# A nanobody against a DUF2642 protein from Aneurinibacillus

The surface this nanobody covers is built mostly from beta strands, with hydrophobic and aromatic side chains flanked by arginines and a lysine. It belongs to a DUF2642 domain-containing protein from Aneurinibacillus, and our sequence may represent just one domain.

The target: MMQYDKYIGKMIQLTYSDLDGELVCVVGHILYTLKNRAFVFETAEEGRQLIVYNRHVLDIKEVSTPPAFTAPEIAPDNFA

The starting nanobody: EVQLVESGGGLVQAGGSLRLSCVASGIAIRDHDLAWYRQPPGNERDWVATIEGDRTLYADSVKGRFTVSRDNAKNTLYLQMNSLEPEDTATYYCWDLNEKIWGQGTLVTVSS

Predicted starting complex, target first:
């Protein structure tokens, strides 16, 4: 079982350090896990697909409100 | 020292094709996970494709048009780009997920 497999198919708010070292906070879901090293993530807002390293993840929160009737954590730029 | 050197970029008309190469040294690419990224002018680097063992994964924007592959004997990663669109204009980079290094990039310009 890969480190973040339990989140596959779930809408999450992800906070991580990108490949340039910038702190990023986005909402979306994990598409694929890449061994125990990384995963491919798709943002909810624009469907942007990106690789996130497991050790660069700072925080993950499931979006507990079903996305079909609310969008409380969809905007990835709510943090400044 | 691990190095990645991209080549094969150039100017191409929309609907055309290009094949990019990334020659690795200092590693055996068969043992590494590798990716292609691209950076459109004035924008951030975007993930394009990954090869992990025999598994290939693609960003939705290129799926069905681009194919990533490797030749372990030549220690070279490839990106076959077909049905090119102006939105594919970018500097394309090879990335080694294990070593966390970039190549120098190769520029692809797709004119309409």
């Amino acid at each position: 079982m890969m480190q973040y497999d339990k989140y596959i198919g779930k809408m999450i708010q992800l906070t991580y350090s990108d490949l340039d070292g910038e702190l990023v906070c986005v909402v979306g879901h994990i598409l694929y896990t890449l061994k125990n090293r990384a995963f491919v993530f798709e943002t909810a807002e624009e469907g942007r697909q990106l690789i996130v390293y497991n050790r660069h993840v700072l925080d993950i929160k499931e979006v507990s409100t079903p996305p079909a009737f609310t969008a409380p954590e969809i905007a990835p730029d709510n943090f400044a | 020292e691990v190095q990645l050197v991209e080549s094969g970029g150039g100017l191409v008309q929309a609907g055309g094709s290009l094949r990019l190469s990334c020659v690795a040294s200092g590693i055996a690419i068969r043992d590494h996970d590798l990716a292609w990224y691209r950076q459109p002018p004035g924008n951030e680097r975007d993930w394009v494709a990954t090869i992990e063992g025999d598994r290939t994964l693609y960003a939705d924007s290129v799926k069905g048009r681009f194919t990533v592959s490797r030749d372990n004997a030549k220690n070279t990663l490839y990106l076959q780009m077909n049905s090119l669109e102006p939105e594919d204009t970018a500097t394309y980079y090879c990335w080694d997920l294990n070593e966390k290094i970039w190549g120098q990039g190769t520029l692809v310009t797709v004119s309409s």

All structures and binding outcomes here come from computation, and none has been measured. Numbering runs sequentially along each chain, without an antibody scheme. In each round, a script makes replacements in the parent sequence, the best design so far, and we compare the variant with that parent.

## Round 1: T50R, L57P, L97P

In the binder's CDR2, Thr50 grazes target Ile51 and Leu57 packs on target Tyr32; in CDR3, Leu97 makes a backbone hydrogen bond to target Tyr53. The variant ranks lower, and we keep the parent. No reliable pose emerges. Proline restricts the backbone and lacks an amide hydrogen, so either proline could be responsible, as could the bulky arginine.

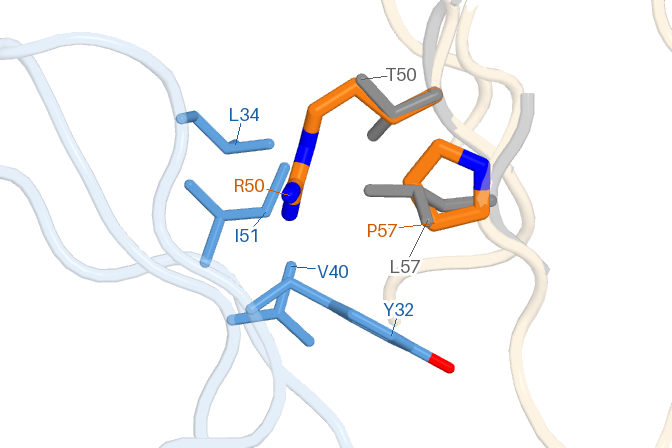
T50R and L57P, overlaid on the earlier pose near target Tyr32, Leu34 and Ile51, with old side chains gray, new ones orange and target residues blue. Each close-up shows one of several predicted models, with close polar atoms joined by dashes; the description keeps to bonds found in a majority of the models.

## Round 2: R55Y, Y58Q, K100P

The binder's Arg55, in CDR2, hydrogen-bonds to the backbone of target Thr33, while Tyr58 brushes target Gln49. Its Lys100, in CDR3, packs on target Tyr53 near the like-charged target Arg55. These replacements are predicted to be damaging and are dropped. With no dependable pose, we cannot separate their effects.

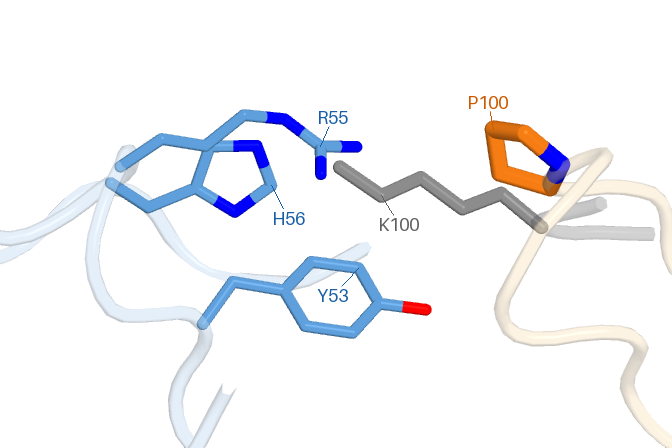
K100P beside target Tyr53, Arg55 and His56.

## Round 3: D33F, L57F, L97H

Asp33, in the binder's CDR1, forms salt bridges with target Lys35 and Arg37. Leu57 and Leu97 contact the target's Tyr32 and Tyr53, respectively. This combination ranks worse and is set aside. Its placement is uncertain, but losing an acid between two positive charges is a plausible cost.

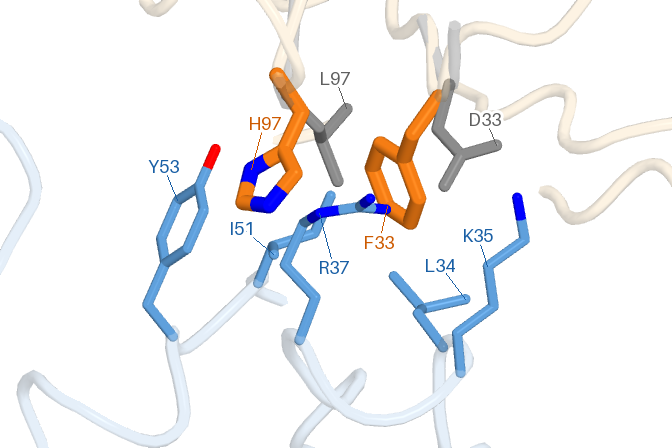
L97H and D33F, overlaid on the earlier pose near target Lys35, Arg37 and Tyr53.

## Round 4: R55N, L57F, N98D

Binder Arg55 bonds to the target's Thr33 backbone, Leu57 rests on target Tyr32, and CDR3's Asn98 only skims target Arg37. Computed binding goes up, and the variant becomes the parent sequence.

Asn55 has no steady partner, but Phe57 covers both Tyr32 and Leu34 of the target, and Asp98 forms a salt bridge with its Arg37. Binder Lys63 also gains a hydrogen bond to target Tyr32. The added packing and charge pairing may together outweigh the lost bond.

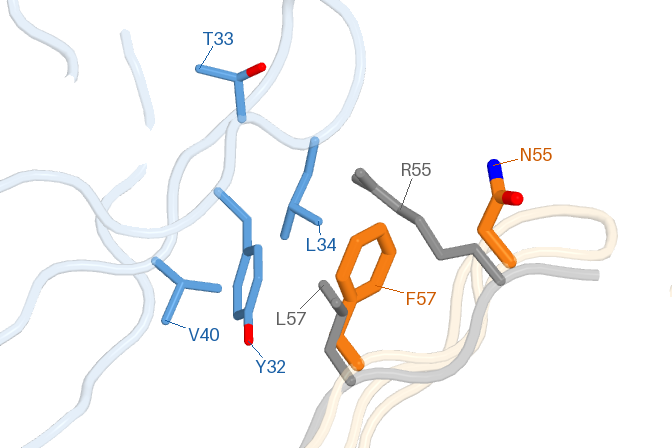
L57F and R55N near target Tyr32, Thr33 and Leu34.

## Round 5: D98N, K100D

Binder Asp98 now pairs with target Arg37, while Lys100 still lies on target Tyr53, close to the target's Arg55. The modelled interaction gets stronger, so both replacements carry forward.

Asn98 packs against and hydrogen-bonds to target Arg37. Asp100 keeps the packing on target Tyr53, adds a hydrogen bond to it, and forms a salt bridge with target Arg55. Framework residues Tyr37 and Trp47 gain hydrogen bonds to the target backbone. Turning repulsion into attraction is the likeliest explanation, although K100D is not tested alone.

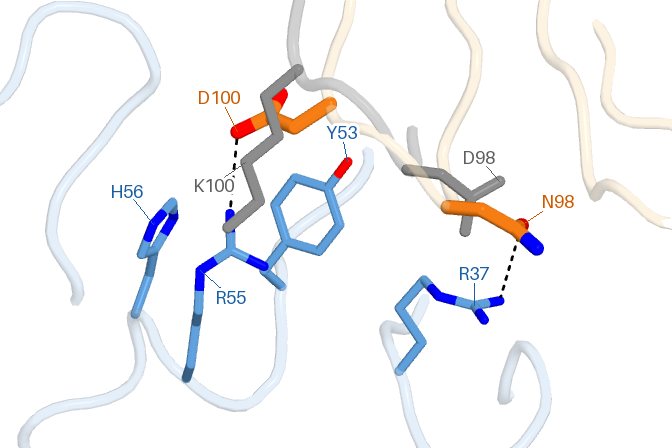
K100D and D98N facing target Arg37, Tyr53 and Arg55.

## Round 6: A59S

The binder's Ala59, in CDR2, makes only glancing contact with target Gln49. The replacement is predicted to be tolerated, ranking about level, and the parent stays. Serine is just as peripheral, so its hydroxyl apparently adds little.

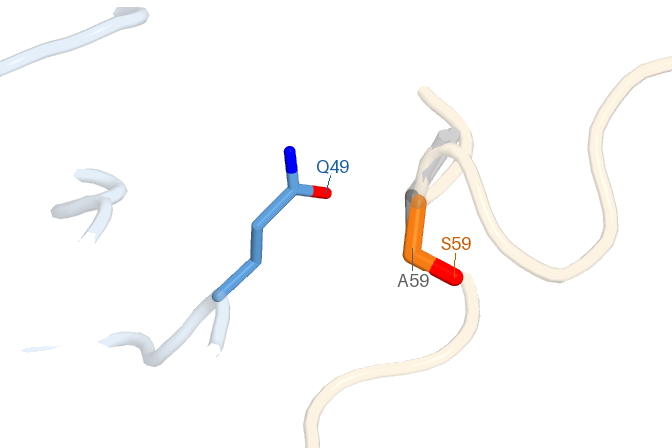
A59S next to target Gln49.

## Round 7: E52F, L97Y

CDR2's Glu52 packs on target Leu34 and Lys35 and hydrogen-bonds to the latter's backbone. Binder Leu97 packs on target Ile51 and bonds to Tyr53. This pair ranks far lower and is discarded.

The pose shifts. Phe52 meets the target's Leu34, Arg37, Ala38 and Tyr53, and Tyr97 meets its Tyr53 and Arg55. Binder Asp33 loses its salt bridge to target Lys35, and binder Tyr37 its bond to target Ile51. The larger rings seem to gain contacts by displacing better ones.

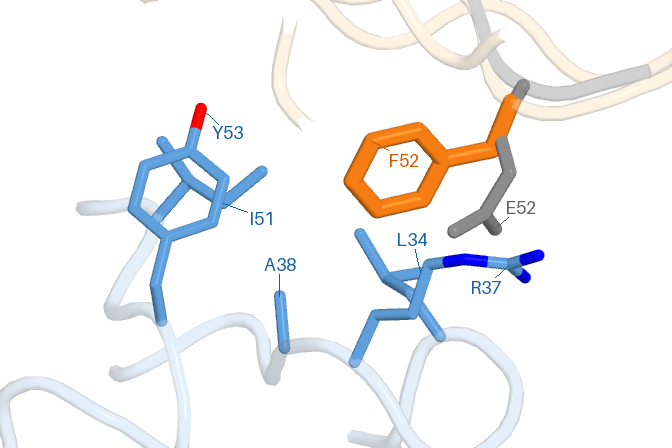
E52F near target Leu34, Arg37, Ala38 and Tyr53, with the old binder overlaid on the new pose.

## Round 8: E52D

Here binder Glu52, lying against target Leu34 and Lys35, is shortened by one carbon. Computed binding is essentially unchanged, and we retain the parent. Asp52 forms a salt bridge with target Lys35, perhaps offsetting the lost backbone bond and Leu34 packing.

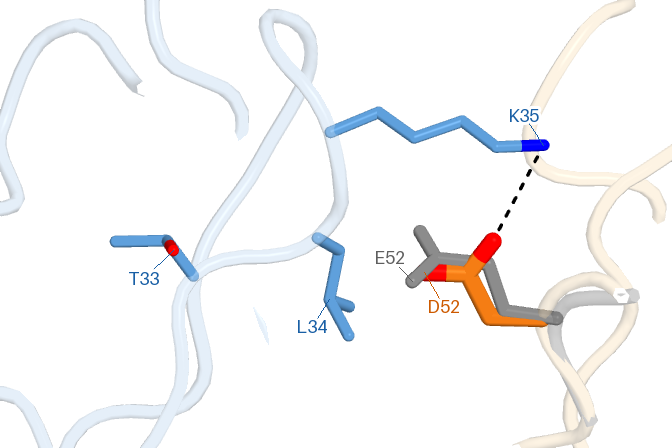
E52D beside target Leu34 and Lys35.

## Round 9: E52P, W95S

Along with Glu52, the binder's contact to target Leu34 and Lys35, this round changes CDR3's Trp95, which packs on target Leu19, Ile51 and Tyr53 and hydrogen-bonds to that tyrosine. The variant ranks much worse and goes no further. There is no trustworthy pose, but serine could hardly fill the tryptophan's space, and proline may distort CDR2.

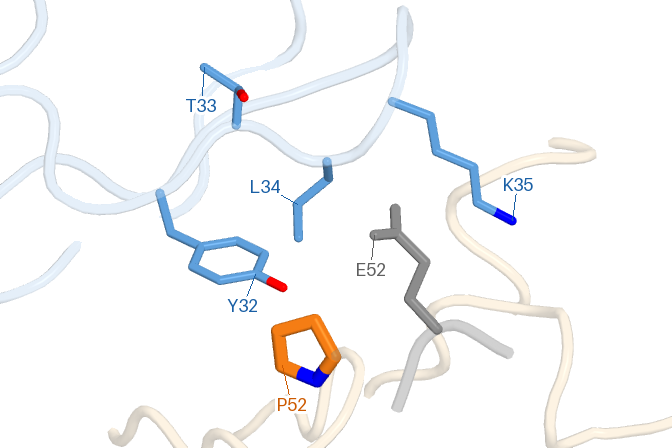
E52P near target Leu34 and Lys35.

## Round 10: A35G

Ala35, in the binder's CDR1, only lightly touches target Ile51. Computed binding drops sharply with glycine, so alanine stays.

Gly35 has no steady contact. Binder Leu97 picks up target Leu34, but binder Tyr37, Phe57 and Trp95 each lose an interaction. The methyl group may support its neighbours, or glycine may loosen the backbone.

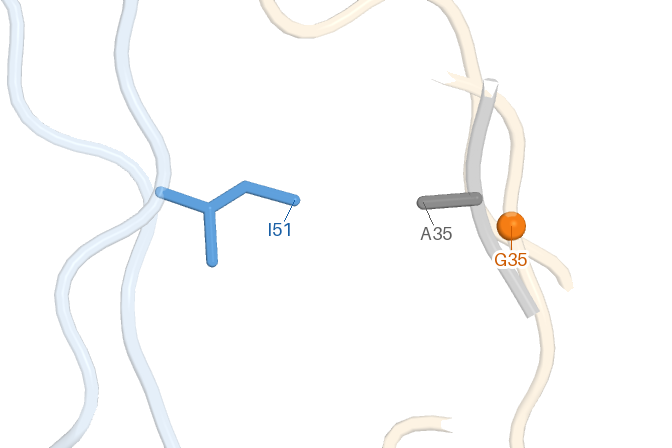
A35G opposite target Ile51.

## Round 11: E52D, F57L, D100E

Binder Glu52 contacts target Leu34 and Lys35, Phe57 covers target Tyr32 and Leu34, and Asp100 engages target Tyr53 and Arg55. The modelled interaction gets weaker, and the parent stands.

Asp52 pairs with target Lys35, while Leu57 merely grazes target Leu34. Glu100 keeps the salt bridge but loses the hydrogen bond to target Tyr53. The framework's Tyr37 and Trp47 lose their bonds to the target backbone, suggesting a less snug fit.

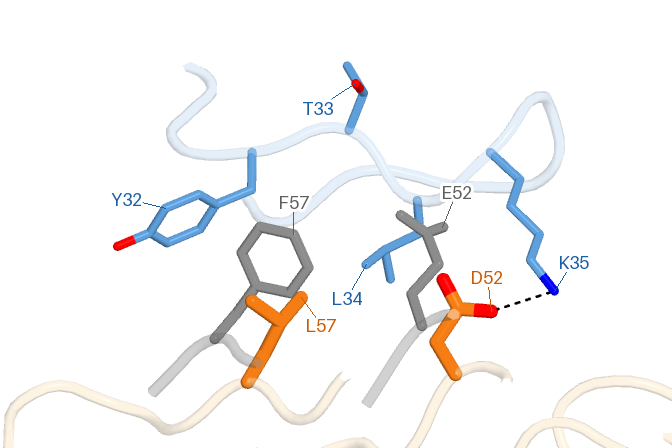
E52D and F57L along target Tyr32, Leu34 and Lys35.

## Round 12: E52Y, Y58M, D100N

The binder's Glu52 sits against target Leu34 and Lys35, Tyr58 skims target Tyr32 and Gln49, and Asp100 links target Tyr53 and Arg55. The set is predicted to be highly damaging and is left behind. No convincing pose is found; removing two acids that face positive residues may be why.

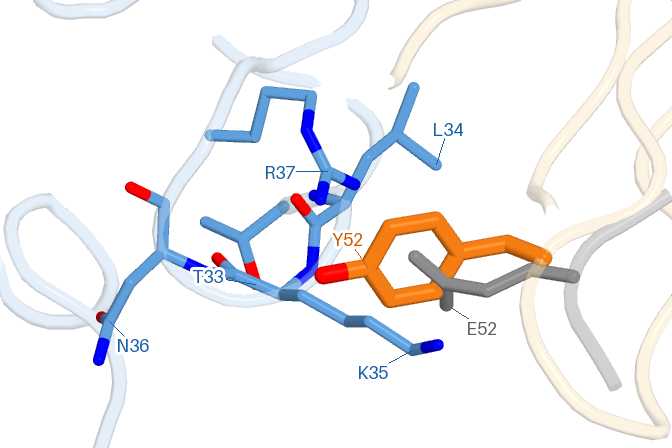
E52Y, overlaid on the earlier pose near target Leu34, Lys35 and Arg37.

## Round 13: T50I, E52P, L97V

Binder Thr50 and Glu52 both pack on target Leu34, with Glu52 also holding Lys35, and Leu97 contacts target Ile51 and Tyr53. The result ranks far below the parent, which we keep. The pose is unresolved. Proline at 52 is again a suspect, though again it has company.

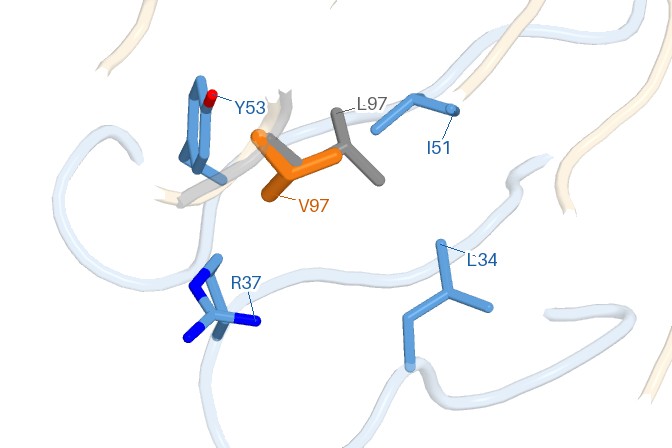
L97V, overlaid on the earlier pose near target Ile51 and Tyr53.

## Round 14: D96Y

Asp96, in the binder's CDR3, has only marginal contact with target Tyr53. The modelled interaction becomes much weaker, and tyrosine is rejected. Tyr96 is equally marginal, and neighbouring Leu97 loses its packing on target Ile51. Direct contacts explain little of so large a change.

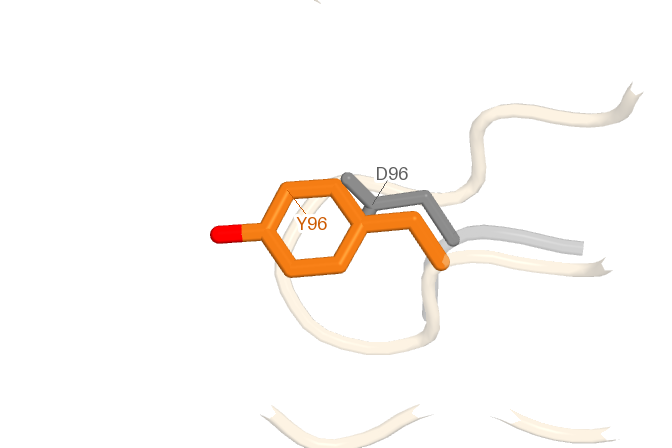
D96Y, with no target residue close enough to draw.

## Round 15: D96R

The same binder aspartate, at the fringe of target Tyr53, now becomes arginine. This ranks far worse, leaving the parent in place, and yields no credible pose. Since both neutral and positive substitutes do badly, Asp96 may help shape CDR3 or complement the target's positive surface from a distance.

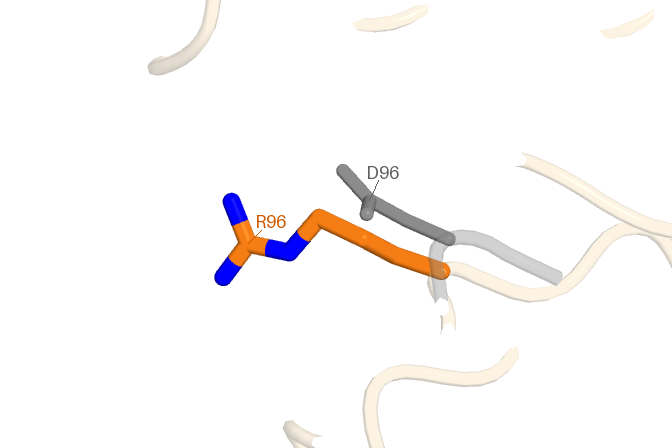
D96R, with no target residue within drawing range.

## Round 16: H32D, E52D, D100E

The binder's His32, in CDR1, has no steady partner; Glu52 contacts target Leu34 and Lys35, and Asp100 contacts target Tyr53 and Arg55. Computed binding goes down, so nothing carries forward.

Asp32 makes no lasting contact either, and Asp52 pairs with target Lys35. As in round 11, Glu100 lacks the hydrogen bond to target Tyr53, and the same framework bonds disappear. Because E52D alone is tolerated in the model, suspicion falls on the longer acid at 100, or on the two together.

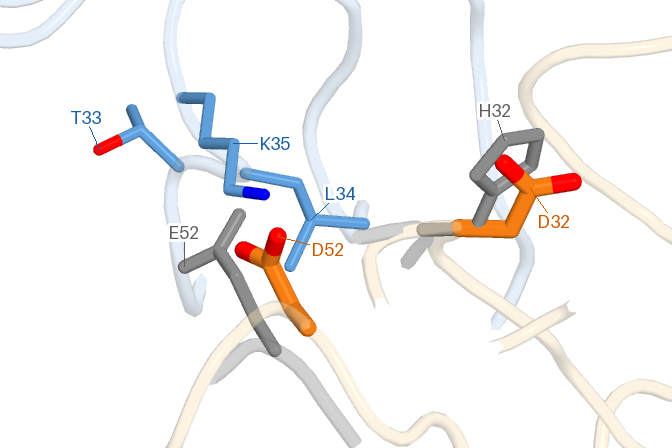
E52D and H32D, with target Thr33, Leu34 and Lys35.

## Round 17: A28T, F57L, A59S

Binder Ala28, in CDR1, has no steady target contact, Phe57 packs on target Tyr32 and Leu34, and Ala59 brushes target Gln49. The trio ranks higher and becomes the parent sequence.

Thr28 still has no partner, Ser59 stays peripheral, and Leu57 packs only on target Tyr32. Binder Glu52 even loses its backbone bond to target Lys35. These contacts do not explain the gain.

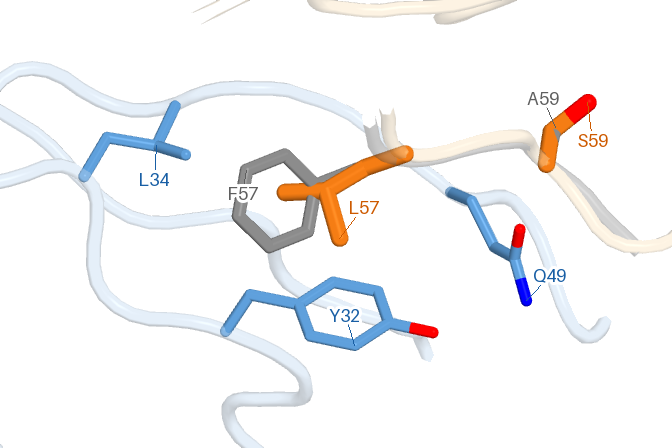
F57L and A59S near target Tyr32, Leu34 and Gln49.

## Round 18: W95M

Binder Trp95 spans target Leu19, Ile51 and Tyr53, hydrogen-bonding to the last. Methionine is predicted to be severely damaging, and tryptophan remains. No reliable pose survives. Hydrophobicity alone seems insufficient here, probably because the patch calls for a broad, rigid ring.

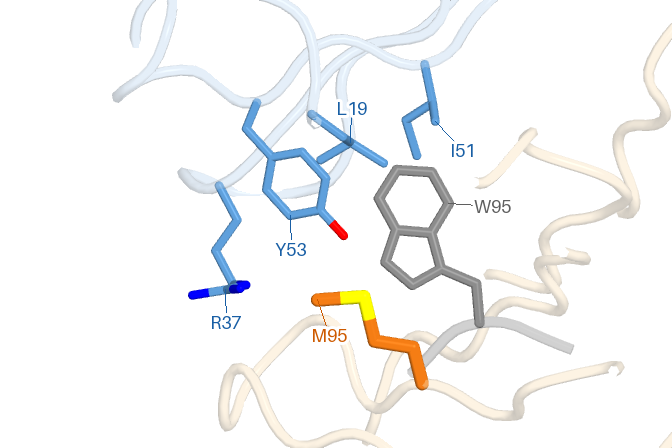
W95M among target Leu19, Ile51 and Tyr53.

## Round 19: N55R

The binder's Asn55, in CDR2, makes no steady contact with the target. Restoring arginine is predicted to be advantageous, and we adopt it. The hydrogen bond to the backbone of target Thr33 returns, probably thanks to arginine's reach. This suggests that round 4 improved despite R55N.

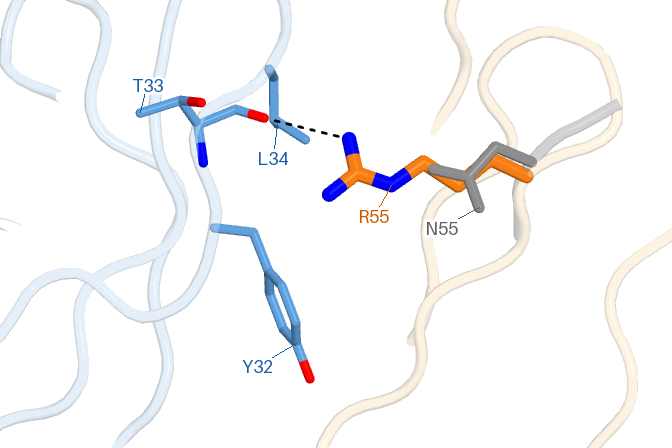
N55R near target Tyr32, Thr33 and Leu34.

## The resulting design

The best design overall is the round 19 variant: EVQLVESGGGLVQAGGSLRLSCVASGITIRDHDLAWYRQPPGNERDWVATIEGDRTLYSDSVKGRFTVSRDNAKNTLYLQMNSLEPEDTATYYCWDLNEDIWGQGTLVTVSS

It ranks far higher than the start and has a confidently predicted interface. All three replacements from round 4 have been reversed, leaving only A28T, A59S and K100D.

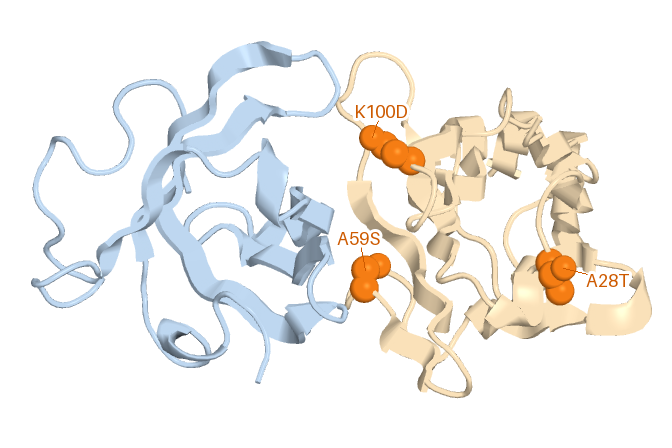
The final complex, with the target pale blue, the binder pale orange and side chains that differ from the start as orange spheres.

## What this target wants from a binder

The predictions favor hydrophobic and aromatic cover for the target's Ile51 and the residues around it, supplied by binder Trp95, Leu97, Tyr37 and Trp47. The last two also hydrogen-bond to the target backbone, and binder Leu57 suffices against target Tyr32.

Around that centre, they favor acids facing the target's positive residues: binder Asp33 against Lys35 and Arg37, Glu44 and Asp46 against Arg48, and Asp100 against Arg55. Either acid suits binder position 52, while aspartate appears preferable at 100. Binder Asn98 serves target Arg37 without a charge, and arginine is preferred at binder position 55, where it reaches the target backbone.

The predictions argue against replacing the binder's Trp95, Ala35 or Asp96, even though the latter two hardly touch the target. Prolines in CDR2 or CDR3 and aromatic rings at binder position 52 also look best avoided, though they were tried only in combinations.